# Side-chain swaps in a minibinder against a tautomerase-like protein

The target was a 4-oxalocrotonate tautomerase-like domain-containing protein, and the sequence used may be a single domain of it. Its binding site brought together the N-terminus, several loops and the C-terminal helix.

Target sequence: MPIIDVYASADLFPAGTDRQLAEALTQAVLRAEGVATPSPVHLDNTAAYIHRLPPEAVHTARAGGARTVRIQVLTPPGVLDRAGQKRLVAEATEIVAKVSGDPSQAARTWVLLTEAAEGGWGIAGTAFGREEFAALAAKTS

The starting design was a helical minibinder of 76 residues. Its helix 1 lay across the site, while the following loop and helix 2 ran alongside the target's last helix.

Starting binder sequence: SKQEEDDFIYMVLTYIYAMLKAQYEYGDERVAFSEKYLAIIGNGMEKALAKGKYPPKLQEIMRKVLAMVRKVRAAQ

Modelled complex:
Amino acid sequence: MPIIDVYASADLFPAGTDRQLAEALTQAVLRAEGVATPSPVHLDNTAAYIHRLPPEAVHTARAGGARTVRIQVLTPPGVLDRAGQKRLVAEATEIVAKVSGDPSQAARTWVLLTEAAEGGWGIAGTAFGREEFAALAAKTS
Amino acid sequence: SKQEEDDFIYMVLTYIYAMLKAQYEYGDERVAFSEKYLAIIGNGMEKALAKGKYPPKLQEIMRKVLAMVRKVRAAQ
Repeated sequence: MPIIDVYASADLFPAGTDRQLAEALTQAVLRAEGVATPSPVHLDNTAAYIHRLPPEAVHTARAGGARTVRIQVLTPPGVLDRAGQKRLVAEATEIVAKVSGDPSQAARTWVLLTEAAEGGWGIAGTAFGREEFAALAAKTS
Repeated sequence: SKQEEDDFIYMVLTYIYAMLKAQYEYGDERVAFSEKYLAIIGNGMEKALAKGKYPPKLQEIMRKVLAMVRKVRAAQ
């Protein structure tokens, strides 16, 4: 159920490539989670949001108009193991370079992995923590 | 619908399985199920599999979850 946010200056990716970028990133997250055969619910609940910013809204401490890409990935806790983290960071960076059409973009890409706190994963009005996960497993009986 | 419920259960069980693996392989305390919750999950999977009313892919993940619960409990 990962949520992906991409932040970049609007001119870094060719017009009309947002769909390609979002599709590639959501598939990379599913691979990194070890989901070999994603269900329709996995597909419906793995989302990417593409935020094209005005160039002047992207700054580093060195300069405005910076050509950096920031990818923020939010997951429930524990769903990415260490190998999954390494894979996702590498593949997401490669995807950005490919879709931008600029191999040097890899060096200016940040992929930041964060996990929700216990009880902080809200789906359809339910805040899921270990209790809610366990209760759902019990209800299948 | 029944299909939507089964799909949601499947997704949740895949996350439970990932959390159990993290607990078992790394001792990851952030997702560690207490003995109380391990028992609840294990009993739920045993009862669900005994009824046999779920699709094969759902039964497969239920078996994986149950096996992992047992591994975690044995290691404690």

All structures and binding effects described here were computed, and only experiments could confirm them. Each variant was compared with its parent, the best design at that point, and every swap was made in the binder.

## Helix 2 and the target's C-terminus

A48E, in helix 2, was a predicted loss. The alanine had only grazed target T140 and S141, and the glutamate variant could not be placed reliably on the target. A longer, negatively charged side chain may have been hard to accommodate so near the end of the target chain.

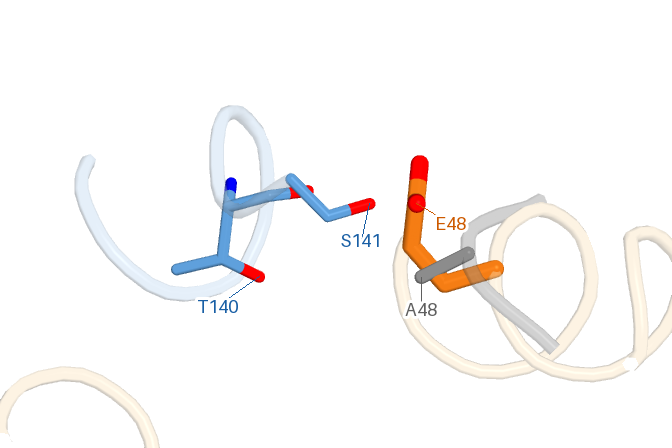
A48E beside target T140 and S141, with the old side chain in gray, the new one in orange and target residues in blue. Each close-up shows one of several predicted models, with close polar atoms joined by dashes; the text follows the consensus of the predictions, so the two can differ.

K47H, one position earlier, left predicted affinity about where it was. Histidine rested against target S141 as lysine had, and binder M11 picked up a contact with target H42 to no evident benefit. The parent was kept.

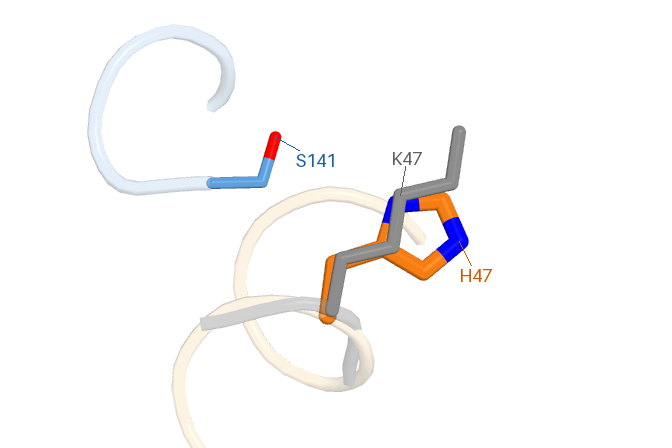
K47H next to target S141.

K47L was likewise predicted to be harmless, and was not adopted. Leucine still met target S141, although binder Y10 lost touch with target S39. The lysine's positive charge therefore appeared dispensable.

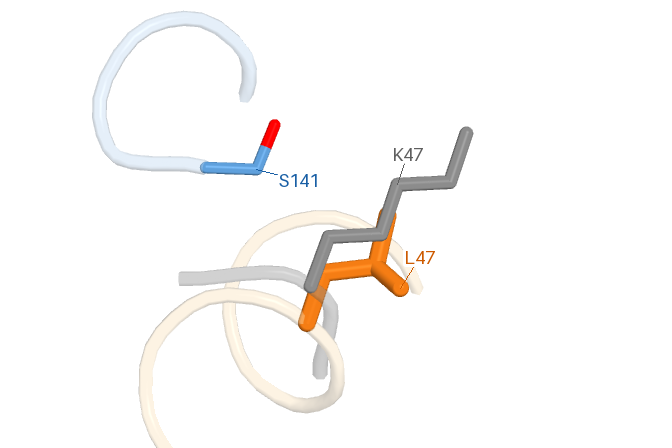
K47L next to target S141.

In the binder's loop, R30L was disfavored by the calculation. Arginine had formed a salt bridge with target E115, a pairing that a nonpolar leucine cannot make. No dependable binding arrangement emerged for the variant, so the missing charge pair was a likely cause rather than a demonstrated one.

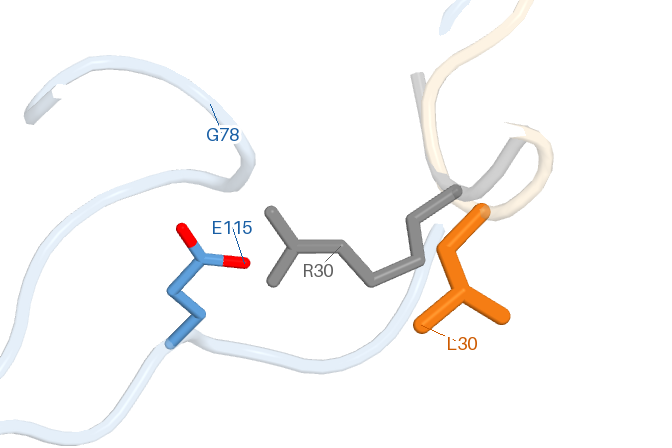
R30L with target G78 and E115.

K57R, in helix 3, made no appreciable difference to predicted binding. Lysine had just reached target S39, and arginine found no consistent partner, so little seemed to be at stake. The parent retained its lysine.

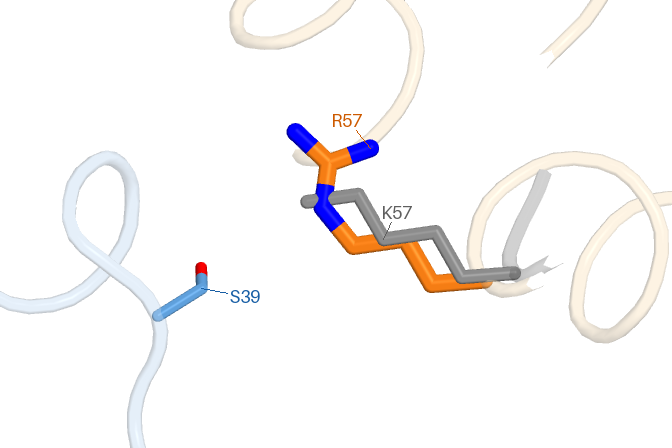
K57R near target S39.

Back in helix 2, K47R was neutral in the calculation. Arginine stayed against target S141 and added a hydrogen bond to it, but the parent was not replaced. At the edge of an interface, such a bond may do little more than replace one with water.

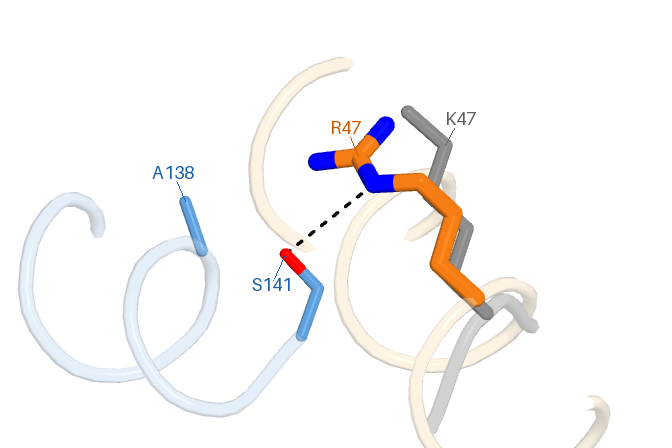
K47R with target A138 and S141.

## The binder's loop and its flanking helices

Y15R in helix 1, combined with A32Q in the loop, gave a far poorer predicted binder. The tyrosine had lain against target M1 and V79 while hydrogen bonding to target E33 and the M1 backbone. Binder A32 had used its own backbone to bond with target R130. The variant's position on the target was too uncertain to assign new contacts. Losing a ring that supplied both nonpolar surface and a well-placed hydroxyl was a plausible cause, but the two swaps were not separated.

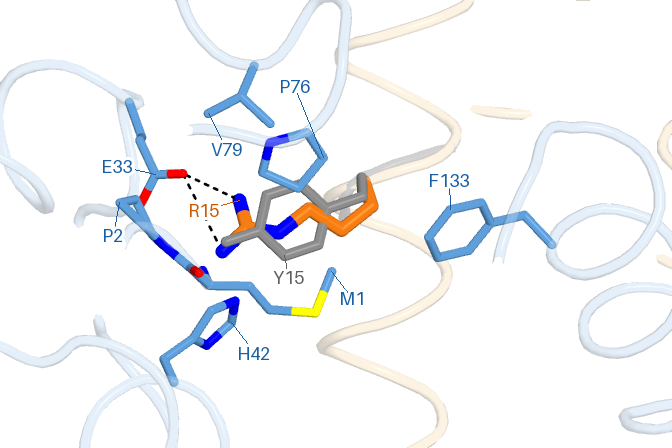
Y15R among target M1, E33, H42, P76, V79 and F133.

G42A, in helix 2, brought neither a predicted gain nor a loss, and was set aside. Neither residue made lasting contact with the target. Elsewhere, binder Y10 came away from target S39 and binder T14 lost its hydrogen bond to target H42, apparently at little net cost.

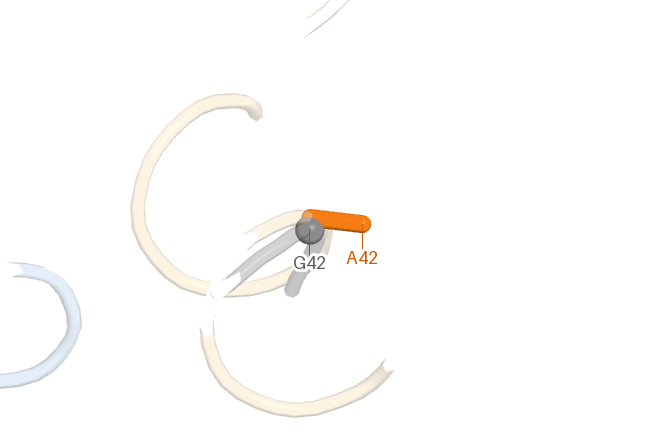
G42A, with no target residue close enough to be drawn.

With F33W in the loop and G44A in helix 2, predicted affinity rose. Tryptophan kept the phenylalanine's contact with target R130 and extended to target A134. Alanine settled against target A138, where glycine had only skimmed target A137, A138, T140 and S141. Binder M11 also gained a contact with target H42, while binder I41 lost one with target A137.

The larger ring and added methyl group may have fitted the target's helix more closely, and alanine generally stabilizes a helix better than glycine. Neither swap could be credited alone, and both passed into the new parent.

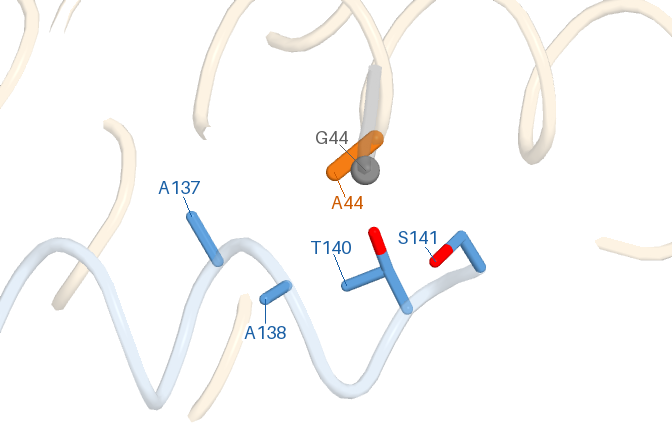
G44A facing target A137, A138, T140 and S141.

Y26F, near the end of helix 1, was predicted to be harmless but offered no advantage, so tyrosine stayed. Without the hydroxyl, the ring's contact with target D81 became marginal, while binder M45 gained one with target T140. The hydroxyl seemed to contribute little.

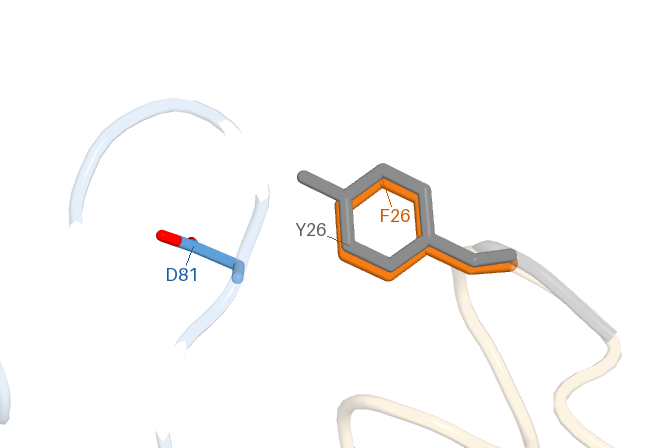
Y26F beside target D81.

The helix 2 pair I41W and A44Q produced a large predicted loss. In the parent, isoleucine had sat against target A134 and alanine against target A138; the variant yielded no trustworthy model of the complex. Small target side chains allow two helices to approach closely, so the added bulk may have forced them apart. Either swap, or both, could have been responsible.

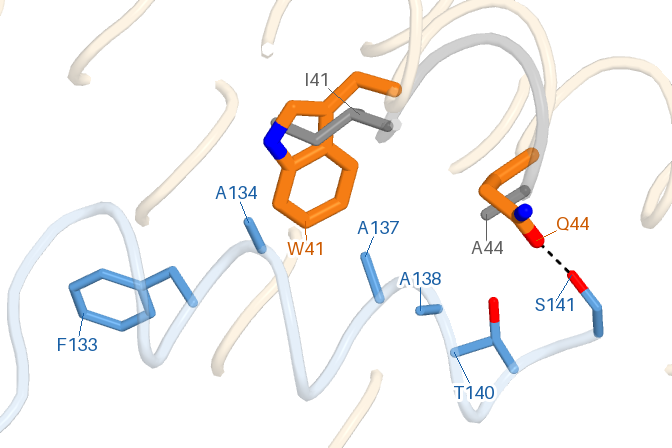
I41W and A44Q opposite target F133, A134, A137 and A138.

## Around target P77, R130 and F133

M19Y, in helix 1, was favored by the calculation and joined the parent. Methionine had contacted target F133, whereas tyrosine reached target P77 and R130 as well. Binder V12 and Y15 also gained contacts with target F133. The broad, rigid ring probably filled the space between a target loop and the C-terminal helix, helping its neighbors fit too.

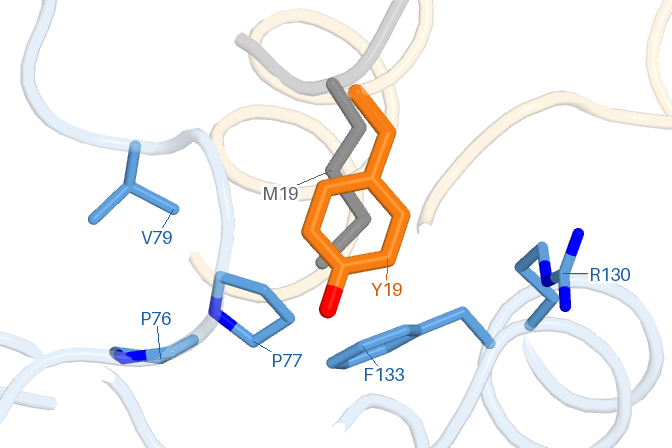
M19Y among target P76, P77, V79, R130 and F133.

Predicted affinity fell when Y19L was made at the same position. Leucine touched target G78 in place of P77, R130 and F133, and binder V12 also lost target F133. Since both methionine and leucine fared worse than tyrosine, hydrophobicity alone seemed insufficient without the aromatic side chain's shape and reach. Tyrosine was retained.

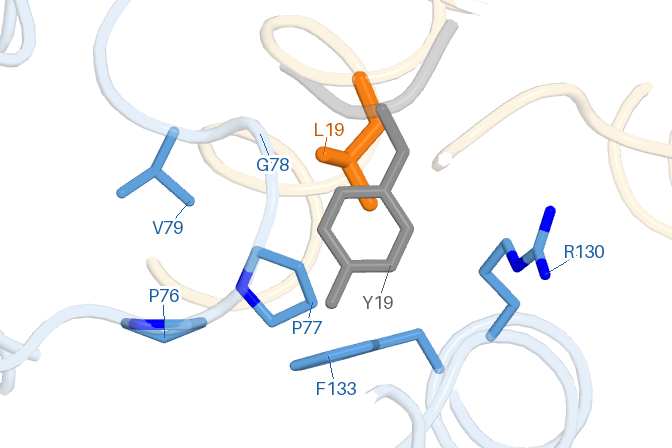
Y19L with target P77, G78, R130 and F133.

R30W, in the loop, was strongly disfavored by the calculation. The salt bridge to target E115 gave way to glancing contacts with target E118 and R130. Helix 1 suffered as well, with binder V12, Y15 and A18 losing their contacts with target F133, P76 and V79, respectively. Both uncharged replacements for this arginine had now been predicted losses, which supported a role for the charge pair.

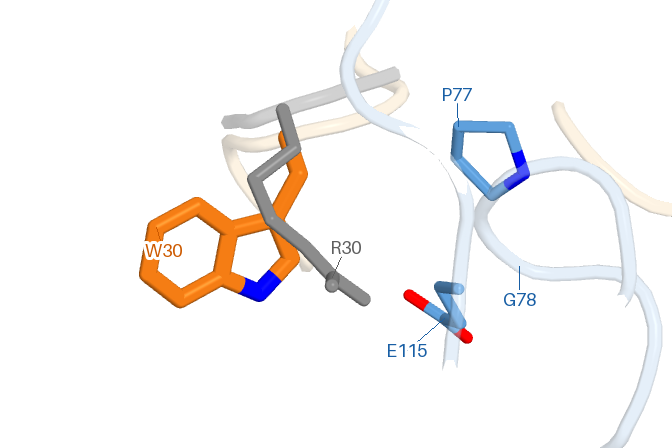
R30W with target P77, G78 and E115.

A32W, two residues along, was predicted to be very harmful. The backbone hydrogen bond to target R130 survived, so the contacts did not explain the result. A bulky side chain might have strained the loop, an idea compatible with the earlier variant containing A32Q but not proved by it.

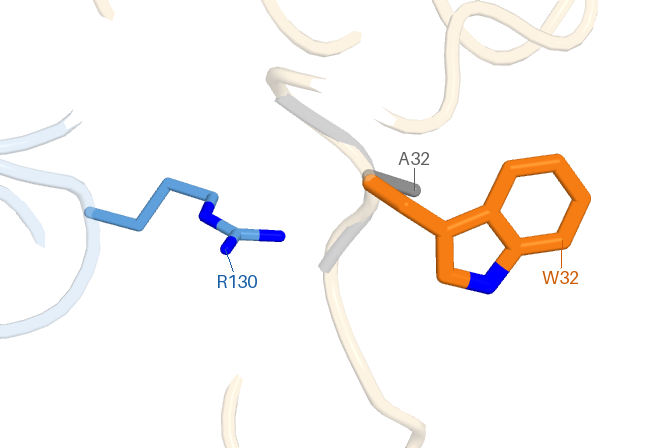
A32W beside target R130.

## The rim of the site

M45R, in helix 2, made a poorer predicted binder. Methionine had only brushed target A137 and T140, while arginine hydrogen bonded to both backbones and to the threonine side chain. Binder A44, A48 and K51 gained contacts with target S141, but binder A48 and M62 lost theirs with target T140. The new bonds may not have repaid the cost of shifting that packing and partly burying a charge.

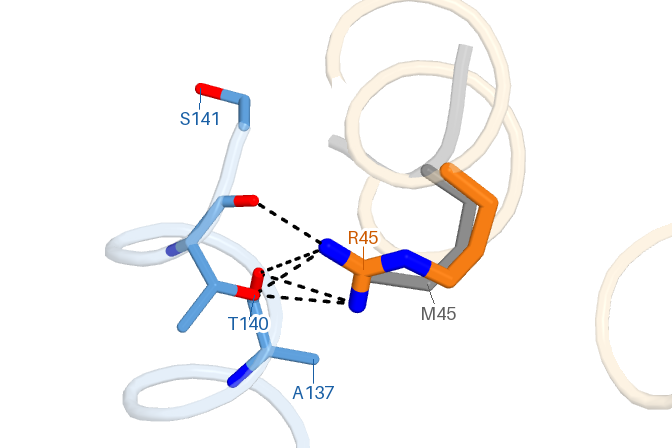
M45R with target A137, T140 and S141.

The charge reversal K57E, in helix 3, left predicted affinity essentially unchanged and was not carried forward. Glutamate leaned on target T37 as lysine did in this parent, and binder Y10 gained a hydrogen bond to that residue's backbone. Together with K57R, this suggested little preference for charge at the position.

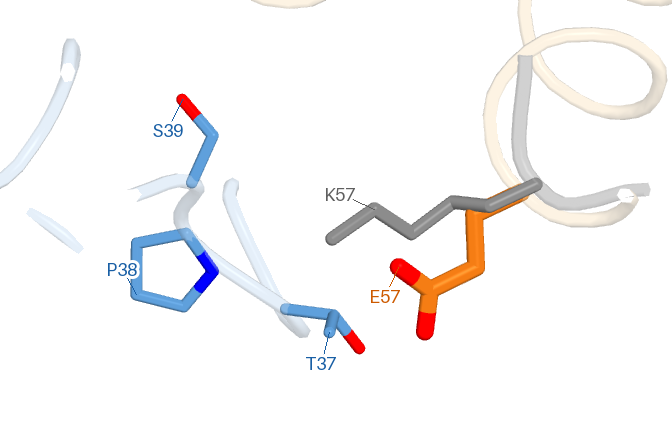
K57E near target T37, P38 and S39.

Y26R, in helix 1, was a predicted gain and became the parent. Arginine preserved the contact with target D81 and added a hydrogen bond to the backbone of target G78, which neither tyrosine nor phenylalanine had made. Its positive charge may also have eased repulsion between binder E25 and target D81, although no salt bridge was seen there. Binder Y10 again bonded to the backbone of target T37, but that bond had brought no benefit with K57E and was a less likely explanation.

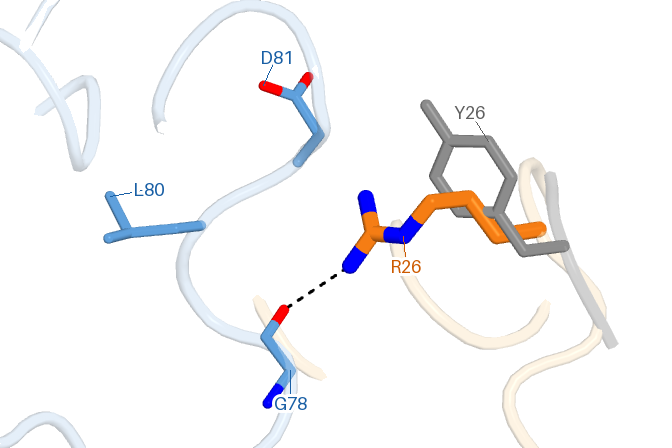
Y26R with target G78, L80 and D81.

## The interface as a whole

The best design carried M19Y, Y26R, F33W and G44A. It was a far better predicted binder than the starting design, and its interface was modelled with confidence.

Final binder sequence: SKQEEDDFIYMVLTYIYAYLKAQYERGDERVAWSEKYLAIIGNAMEKALAKGKYPPKLQEIMRKVLAMVRKVRAAQ

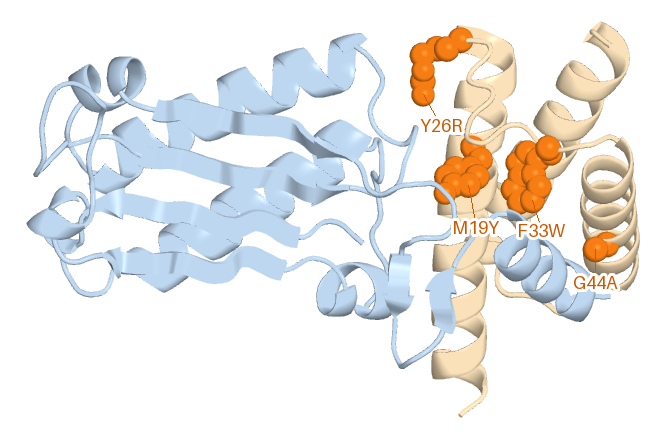
The final complex, with the target in pale blue, the binder in pale orange and the side chains that differ from the start as orange spheres.

The predictions favored a largely nonpolar helix 1 face with a few well-placed polar groups. Binder F8, M11, V12 and I16, which were never varied, together covered target M1, V41, F133 and L136. Binder Y15 combined packing with hydrogen bonds to target M1 and E33, though it was replaced only as part of a pair. Tyrosine was preferred at binder position 19, spanning target P77, R130 and F133. Arginine was favored at binder position 30, opposite target E115, and at 26, beside target G78 and D81.

Along the target's last helix, the calculation favored binder W33 and A44 together, with alanine kept at 32. It disfavored tryptophan at 32, combined bulk at 41 and 44, arginine at 45 and glutamate at 48, while binder positions 42, 47 and 57 tolerated the swaps tried. Extra hydrogen bonds at the target's C-terminal end brought no predicted gain. Overall, the predictions favored side chains that extended existing contacts while preserving the salt bridge and the close fit between helices.